# Substitutions in a minibinder against a Bifidobacteriaceae sensor kinase

The target was a putative two-component sensor kinase from Bifidobacteriaceae, possibly a single domain of it.

Target sequence: MRQPAVPAEVGIAAQRAGLQSLIDEEESRLEALGFTGDNLLAEPCRPLTPETMRLLAGLLEELYANIANHADPGEWYAICVTFDTDAIHVSASDTIASDDTRLGLGSGLDRYRTIIETCGGTFQTHTEQAHWQLEAVIPINGDR

Starting 64-residue minibinder: MQLNFKSQEEFLEYAREVLKGFHSEEAKRKVEKAIKEYEELDPEEQEKSFSELVMVVLRARRKQ

All structures and binding outcomes described here were predictions, with no experimental measurements behind them.

The site consisted mostly of target strands. The binder's N-terminal loop paired with the backbone of target G37 and N39 and reached the target's helical residues R16, Q20 and D24. Binder helix 3 lay across target A78, C80, T82 and S91 and extended to W76, while the loop, helix 1 and helix 3 converged on target L40. Each candidate was made from, and compared with, the best design so far, called the baseline.

## R62L

With R62L, near the end of helix 3, predicted affinity fell sharply. Leucine still touched target W76, so the mere presence of a contact did not explain the loss. Arginine's flat, charged group may have suited the tryptophan ring better than a branched hydrocarbon did.

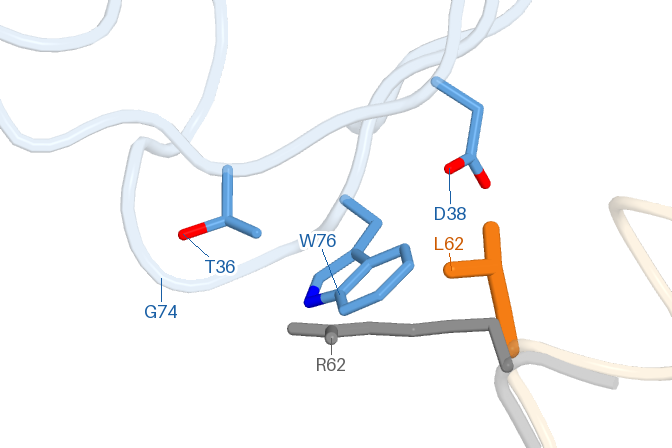
R62L near target W76 and D38, with the old side chain in gray, the new one in orange and target residues in blue. In every panel, a dashed line is a polar contact in that particular model; some don't hold up in repeat predictions, and the text doesn't count them.

## E52D

The helix 3 substitution E52D left predicted binding about the same. The shorter side chain still held a negative charge near target E135, so any repulsion probably persisted. Binder L58 gained a contact with target D38, without evident benefit.

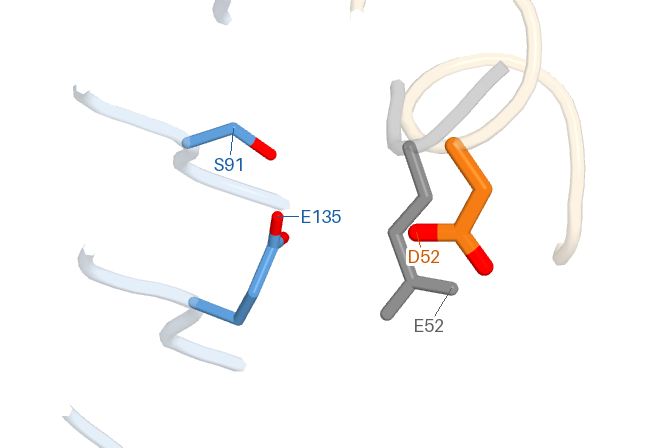
E52D beside target S91 and E135.

## K48A

K48A, also in helix 3, made little difference to the modelled interaction. Lysine had only grazed target D84 and H89, and apparently contributed little. The alanine formed a backbone hydrogen bond to target H89.

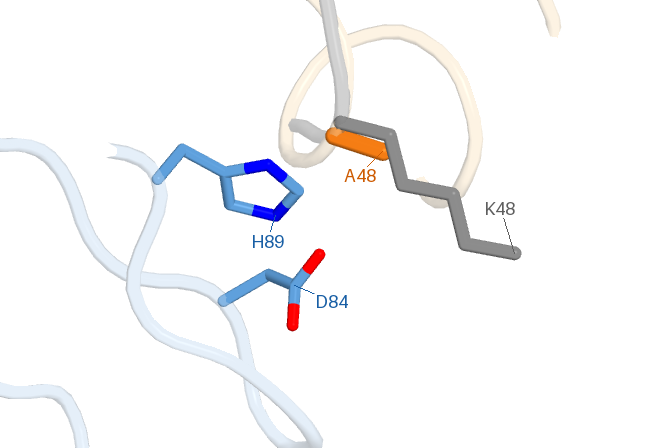
K48A with target D84 and H89.

## M1S+Q2R+N4S+S51T

The candidate M1S+Q2R+N4S+S51T was predicted to bind about as tightly as the baseline. In the binder loop, S1 kept the backbone pairing and added a hydrogen bond to target D38, R2 turned a hydrogen bond with target D24 into a salt bridge, and S4 preserved the hydrogen bond to target R16. In helix 3, T51 hydrogen-bonded to target T82 and reached C80 and S91. The individual effects could have been small or could have cancelled.

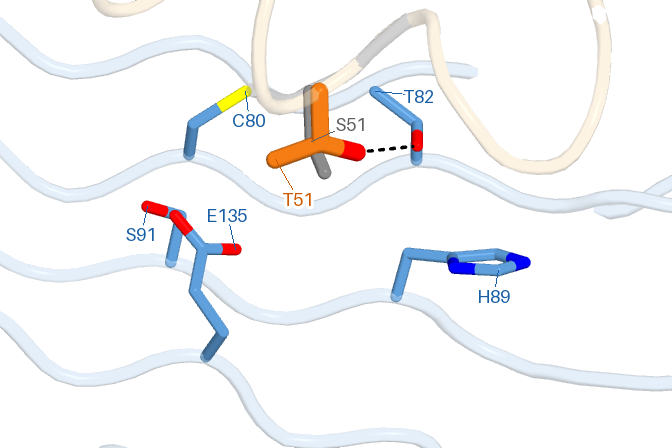
S51T among target C80, T82, H89 and S91.

## R62K

R62K was predicted to diminish binding, leaving the starting design as the baseline. Lysine stayed against target W76 and added a salt bridge to target E75 and hydrogen bonds to T95 and the W76 backbone. Positive charge alone thus seemed insufficient, and arginine's planar shape may have mattered more than the added polar contacts.

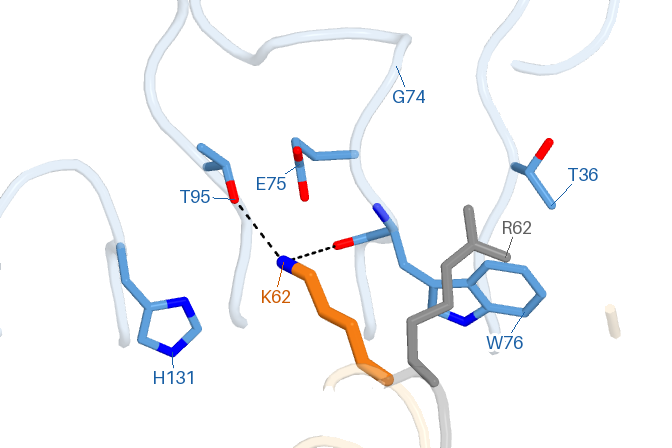
R62K near target E75, W76 and T95.

## S51V

The modelled interaction got stronger with S51V, and this candidate became the baseline. Serine had rested against target T82, whereas valine also reached C80, H89 and S91. Its branched, nonpolar side chain probably filled the space between helix 3 and the target strands more fully. Nearby, binder M55 gained contact with target C80.

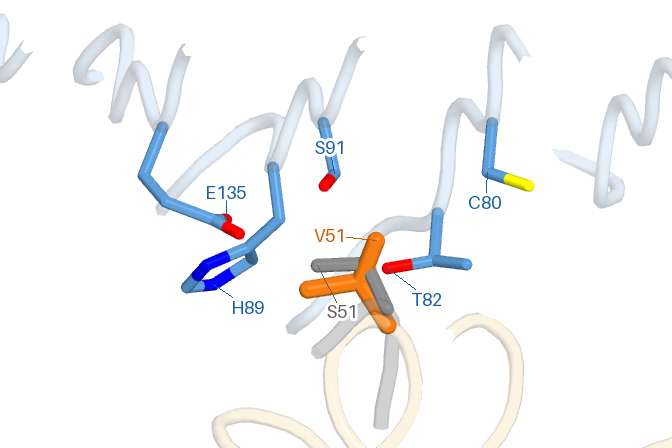
S51V facing target C80, T82, H89 and S91.

## M1G+N4D+F5I+R62H

M1G+N4D+F5I+R62H gave a better predicted binder, and all four substitutions were carried forward. In the loop, D4 formed a salt bridge with target R16, which asparagine had scarcely reached in the baseline. G1 retained the pairing with target G37 and N39 but lost a backbone hydrogen bond to D38. I5 stayed against target L40, and H62 against target W76.

Binder K6 also gained a backbone hydrogen bond with target E43 and approached the like-charged R16, while binder L3 lost contact with target L40. The new salt bridge was a plausible contributor, but no substitution was tested alone.

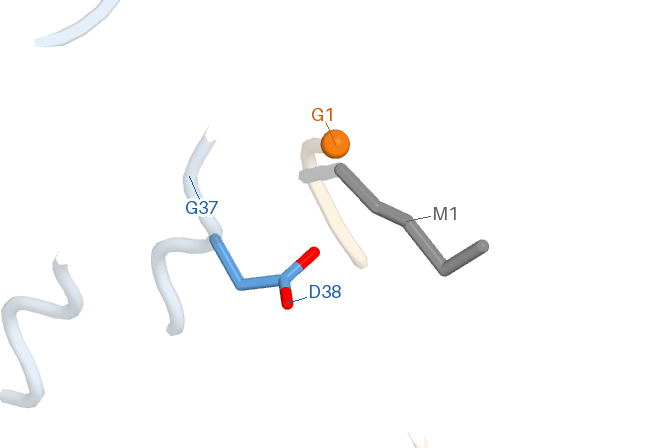
M1G beside target G37 and D38.

## F11L

F11L, in helix 1, was predicted to bind far more weakly. Phenylalanine had reached target L40, while leucine made no consistent contact with the target. The larger ring was probably needed to span that gap, and may also have supported the binder's own core.

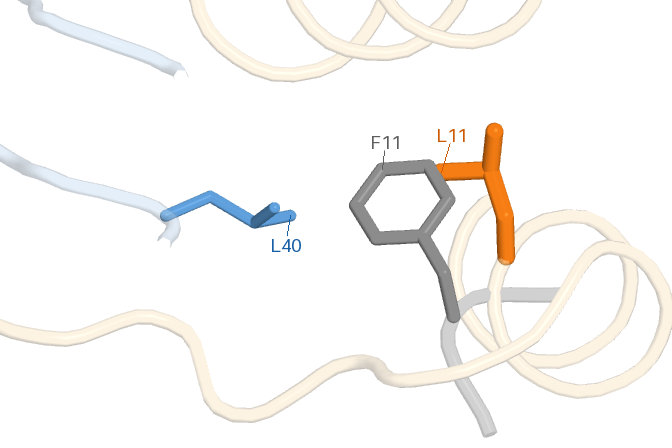
F11L with target L40.

## V54M

Predicted affinity fell steeply with V54M in helix 3. Methionine kept valine's contacts with target L40 and C80 and extended to N39, but the binder shifted. Although some new contacts formed, binder K6 lost its backbone bond with target E43, and binder F50 left target T82. The longer side chain apparently could not fit without displacing other parts of the interface.

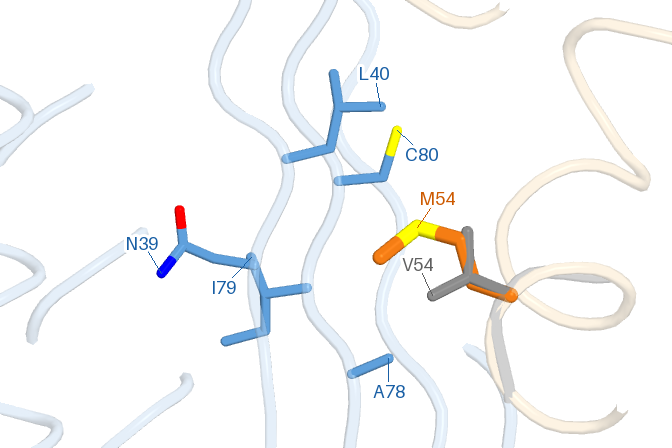
V54M near target N39, L40 and C80, with the old binder laid onto the new pose.

## G1S

At the N-terminus, G1S had no appreciable effect on predicted binding. Glycine's backbone hydrogen bonds with target G37 and N39 gave way to glancing contact, suggesting that the very tip of the loop contributed little.

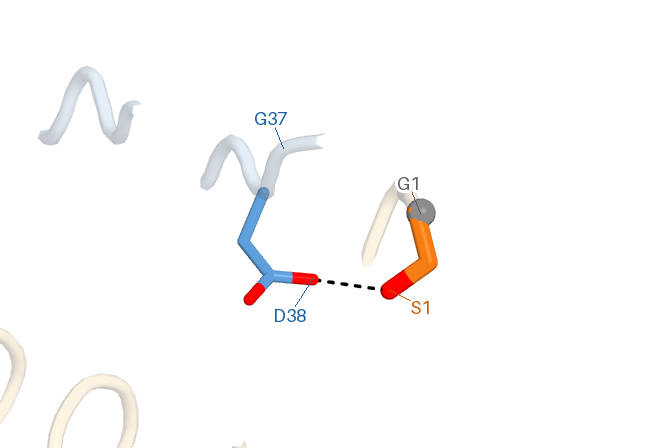
G1S next to target G37 and D38.

## H62L

H62L produced a much poorer predicted binder, although contact with target W76 remained. Leucine had now fared badly in place of both arginine and histidine. Both of those carry planar, nitrogen-containing groups that can stack on tryptophan, a feature that leucine and lysine lack and a plausible reason for the pattern.

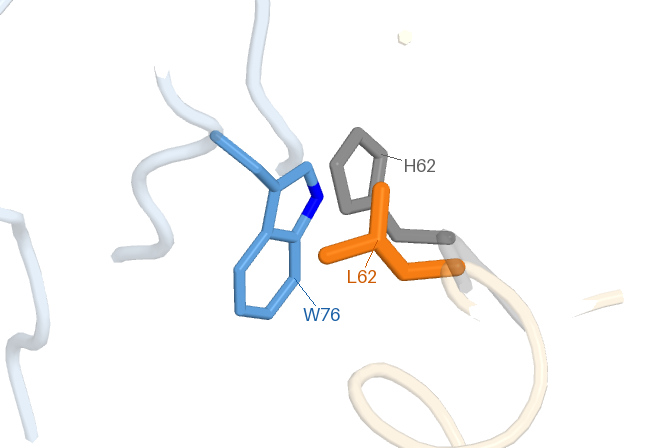
H62L against target W76.

## R59A

Predicted affinity held steady with R59A in helix 3. Alanine maintained contact with target W76 but gave up arginine's hydrogen bond to target S93, which therefore appeared dispensable.

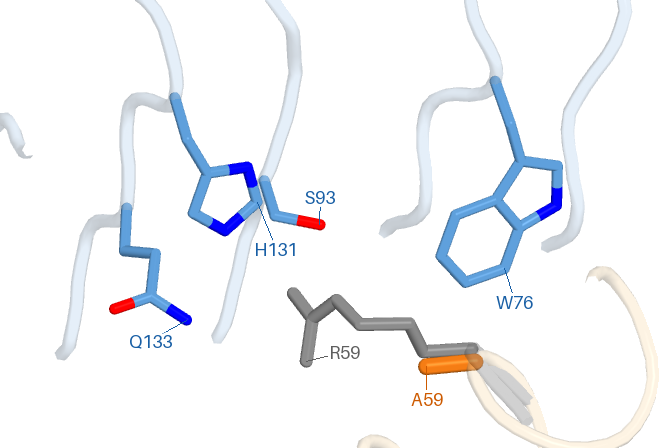
R59A near target W76, S93 and H131.

## K6G+F11A+V54S+L58A

The modelled interaction got far weaker with K6G+F11A+V54S+L58A, and the binder could no longer be placed reliably on the target. In the baseline, K6 had met target R16 and E43, F11 target L40, V54 target L40 and C80, and L58 target W76. Removing so much nonpolar surface probably undermined the interface, the binder's fold or both, though the loss could not be assigned to any one substitution.

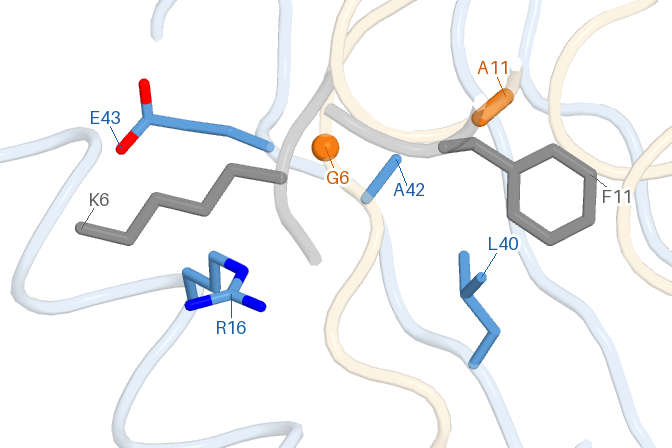
K6G+F11A near target R16, L40 and E43, with the variant laid onto the earlier design's pose.

## K6H

The loop substitution K6H was predicted to weaken binding. Histidine kept the backbone bond with target E43 and replaced the like-charge pairing with target R16 by a hydrogen bond. However, binder D4 lost its salt bridge to that same arginine, which may have outweighed the local gain.

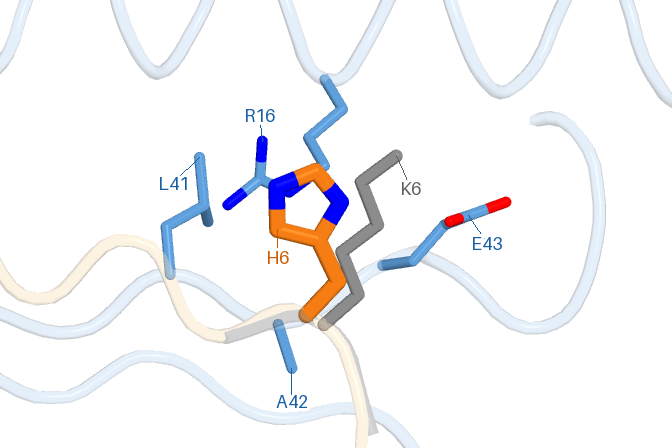
K6H beside target R16 and E43.

## Q2R

Predicted affinity rose with Q2R, which joined the baseline. Glutamine had made only marginal contact in the preceding baseline, whereas arginine lay along target Q20 and formed a salt bridge with D24. Next to it in the loop, binder L3 gained contacts with target D38 and L40.

Arginine's length and charge probably helped secure the loop. The same substitution had appeared in an earlier combination with no net effect, where its companions or the different baseline may have masked its value.

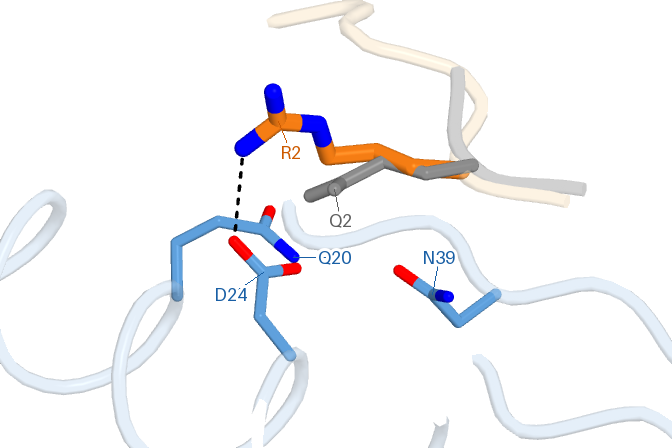
Q2R with target Q20, D24 and N39.

## R59Y

The R59Y candidate was about level with the new baseline in predicted binding. Tyrosine remained against target W76 and exchanged the hydrogen bond to target S93 for contact with H131. An aromatic ring offered no evident advantage at this point on helix 3.

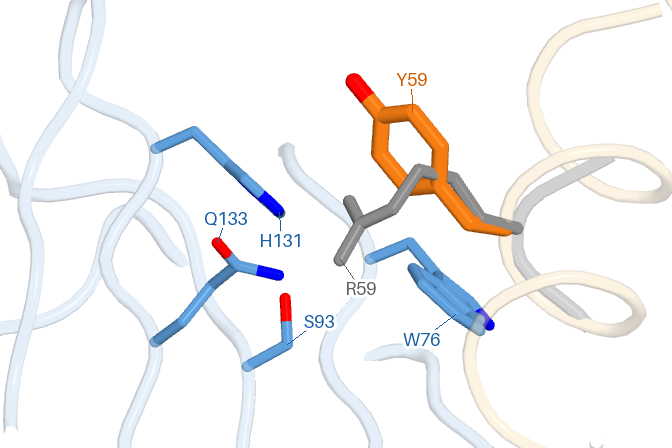
R59Y among target W76, S93 and H131.

## G1N+R2N+D4Y+K6W

G1N+R2N+D4Y+K6W was predicted to diminish binding greatly. N1 preserved the loop's backbone pairing, but N2 offered only hydrogen bonds to target D24 and N39 in place of a salt bridge. Y4 touched target Q20 and gave up the bridge to R16, while W6 lost the backbone bond with target E43. Binder I5 also parted from target L40. Loss of charge pairing was a likely factor, though the four effects could not be separated.

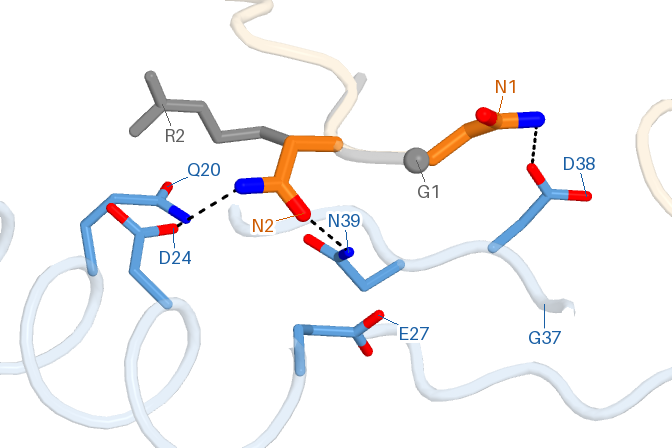
G1N+R2N near target Q20, D24, G37 and N39.

## V54I

V54I left the modelled interaction essentially unchanged. Isoleucine touched target L40 and C80 as valine had, although binder M55 lost contact with target A92. Together with the methionine result, this suggested room for a compact, branched side chain but not a longer one.

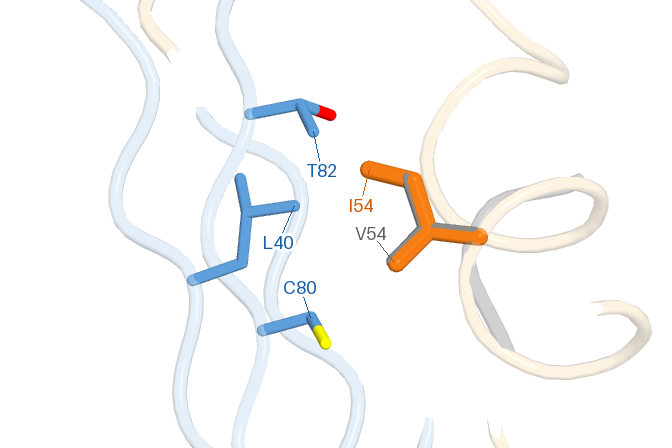
V54I with target L40, C80 and T82.

## R59I

With R59I, predicted affinity stayed about where it was. Isoleucine kept the contact with target W76 and lacked the hydrogen bond to S93, again suggesting that this position tolerated quite different side chains.

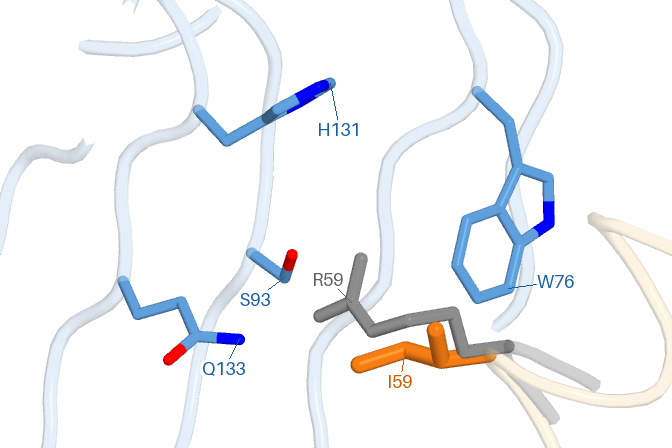
R59I beside target W76, S93 and H131.

## The final design

The best design was the baseline established by Q2R. It carried M1G+Q2R+N4D+F5I+S51V+R62H, had a confidently modelled interface, and was predicted to bind far more tightly than the starting minibinder.

Final sequence: GRLDIKSQEEFLEYAREVLKGFHSEEAKRKVEKAIKEYEELDPEEQEKSFVELVMVVLRARHKQ

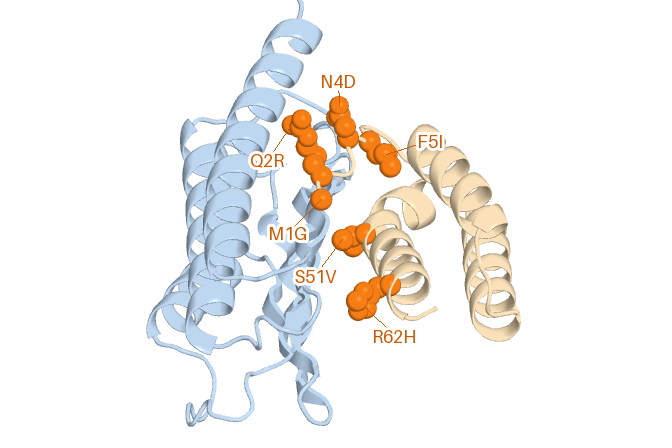
The final complex, with the target in pale blue, the binder in pale orange and side chains that differ from the start as orange spheres.

## What the target wanted from a binder

The predictions favored an N-terminal loop that paired with the target backbone at N39 and E43 and complemented nearby charges, with binder R2 facing target D24 and binder D4 facing target R16. Of those two, only R2 was shown to help as a single substitution. At binder position 6, lysine was preferred to histidine.

In the centre, they favored closely fitted nonpolar side chains on the binder: phenylalanine at 11 reaching target L40, valine at 51 over target C80 and T82, and valine or isoleucine at 54. Binder L3, I5, F50, M55 and L58 completed this surface but were not tested individually. Beside target W76, binder position 62 did best with the planar groups of histidine or arginine. Binder positions 1, 48, 52 and 59 tolerated the single substitutions tried.

The predictions argued against shrinking binder F11, placing methionine at 54, using leucine or lysine at 62, and making loop changes that broke the salt bridges.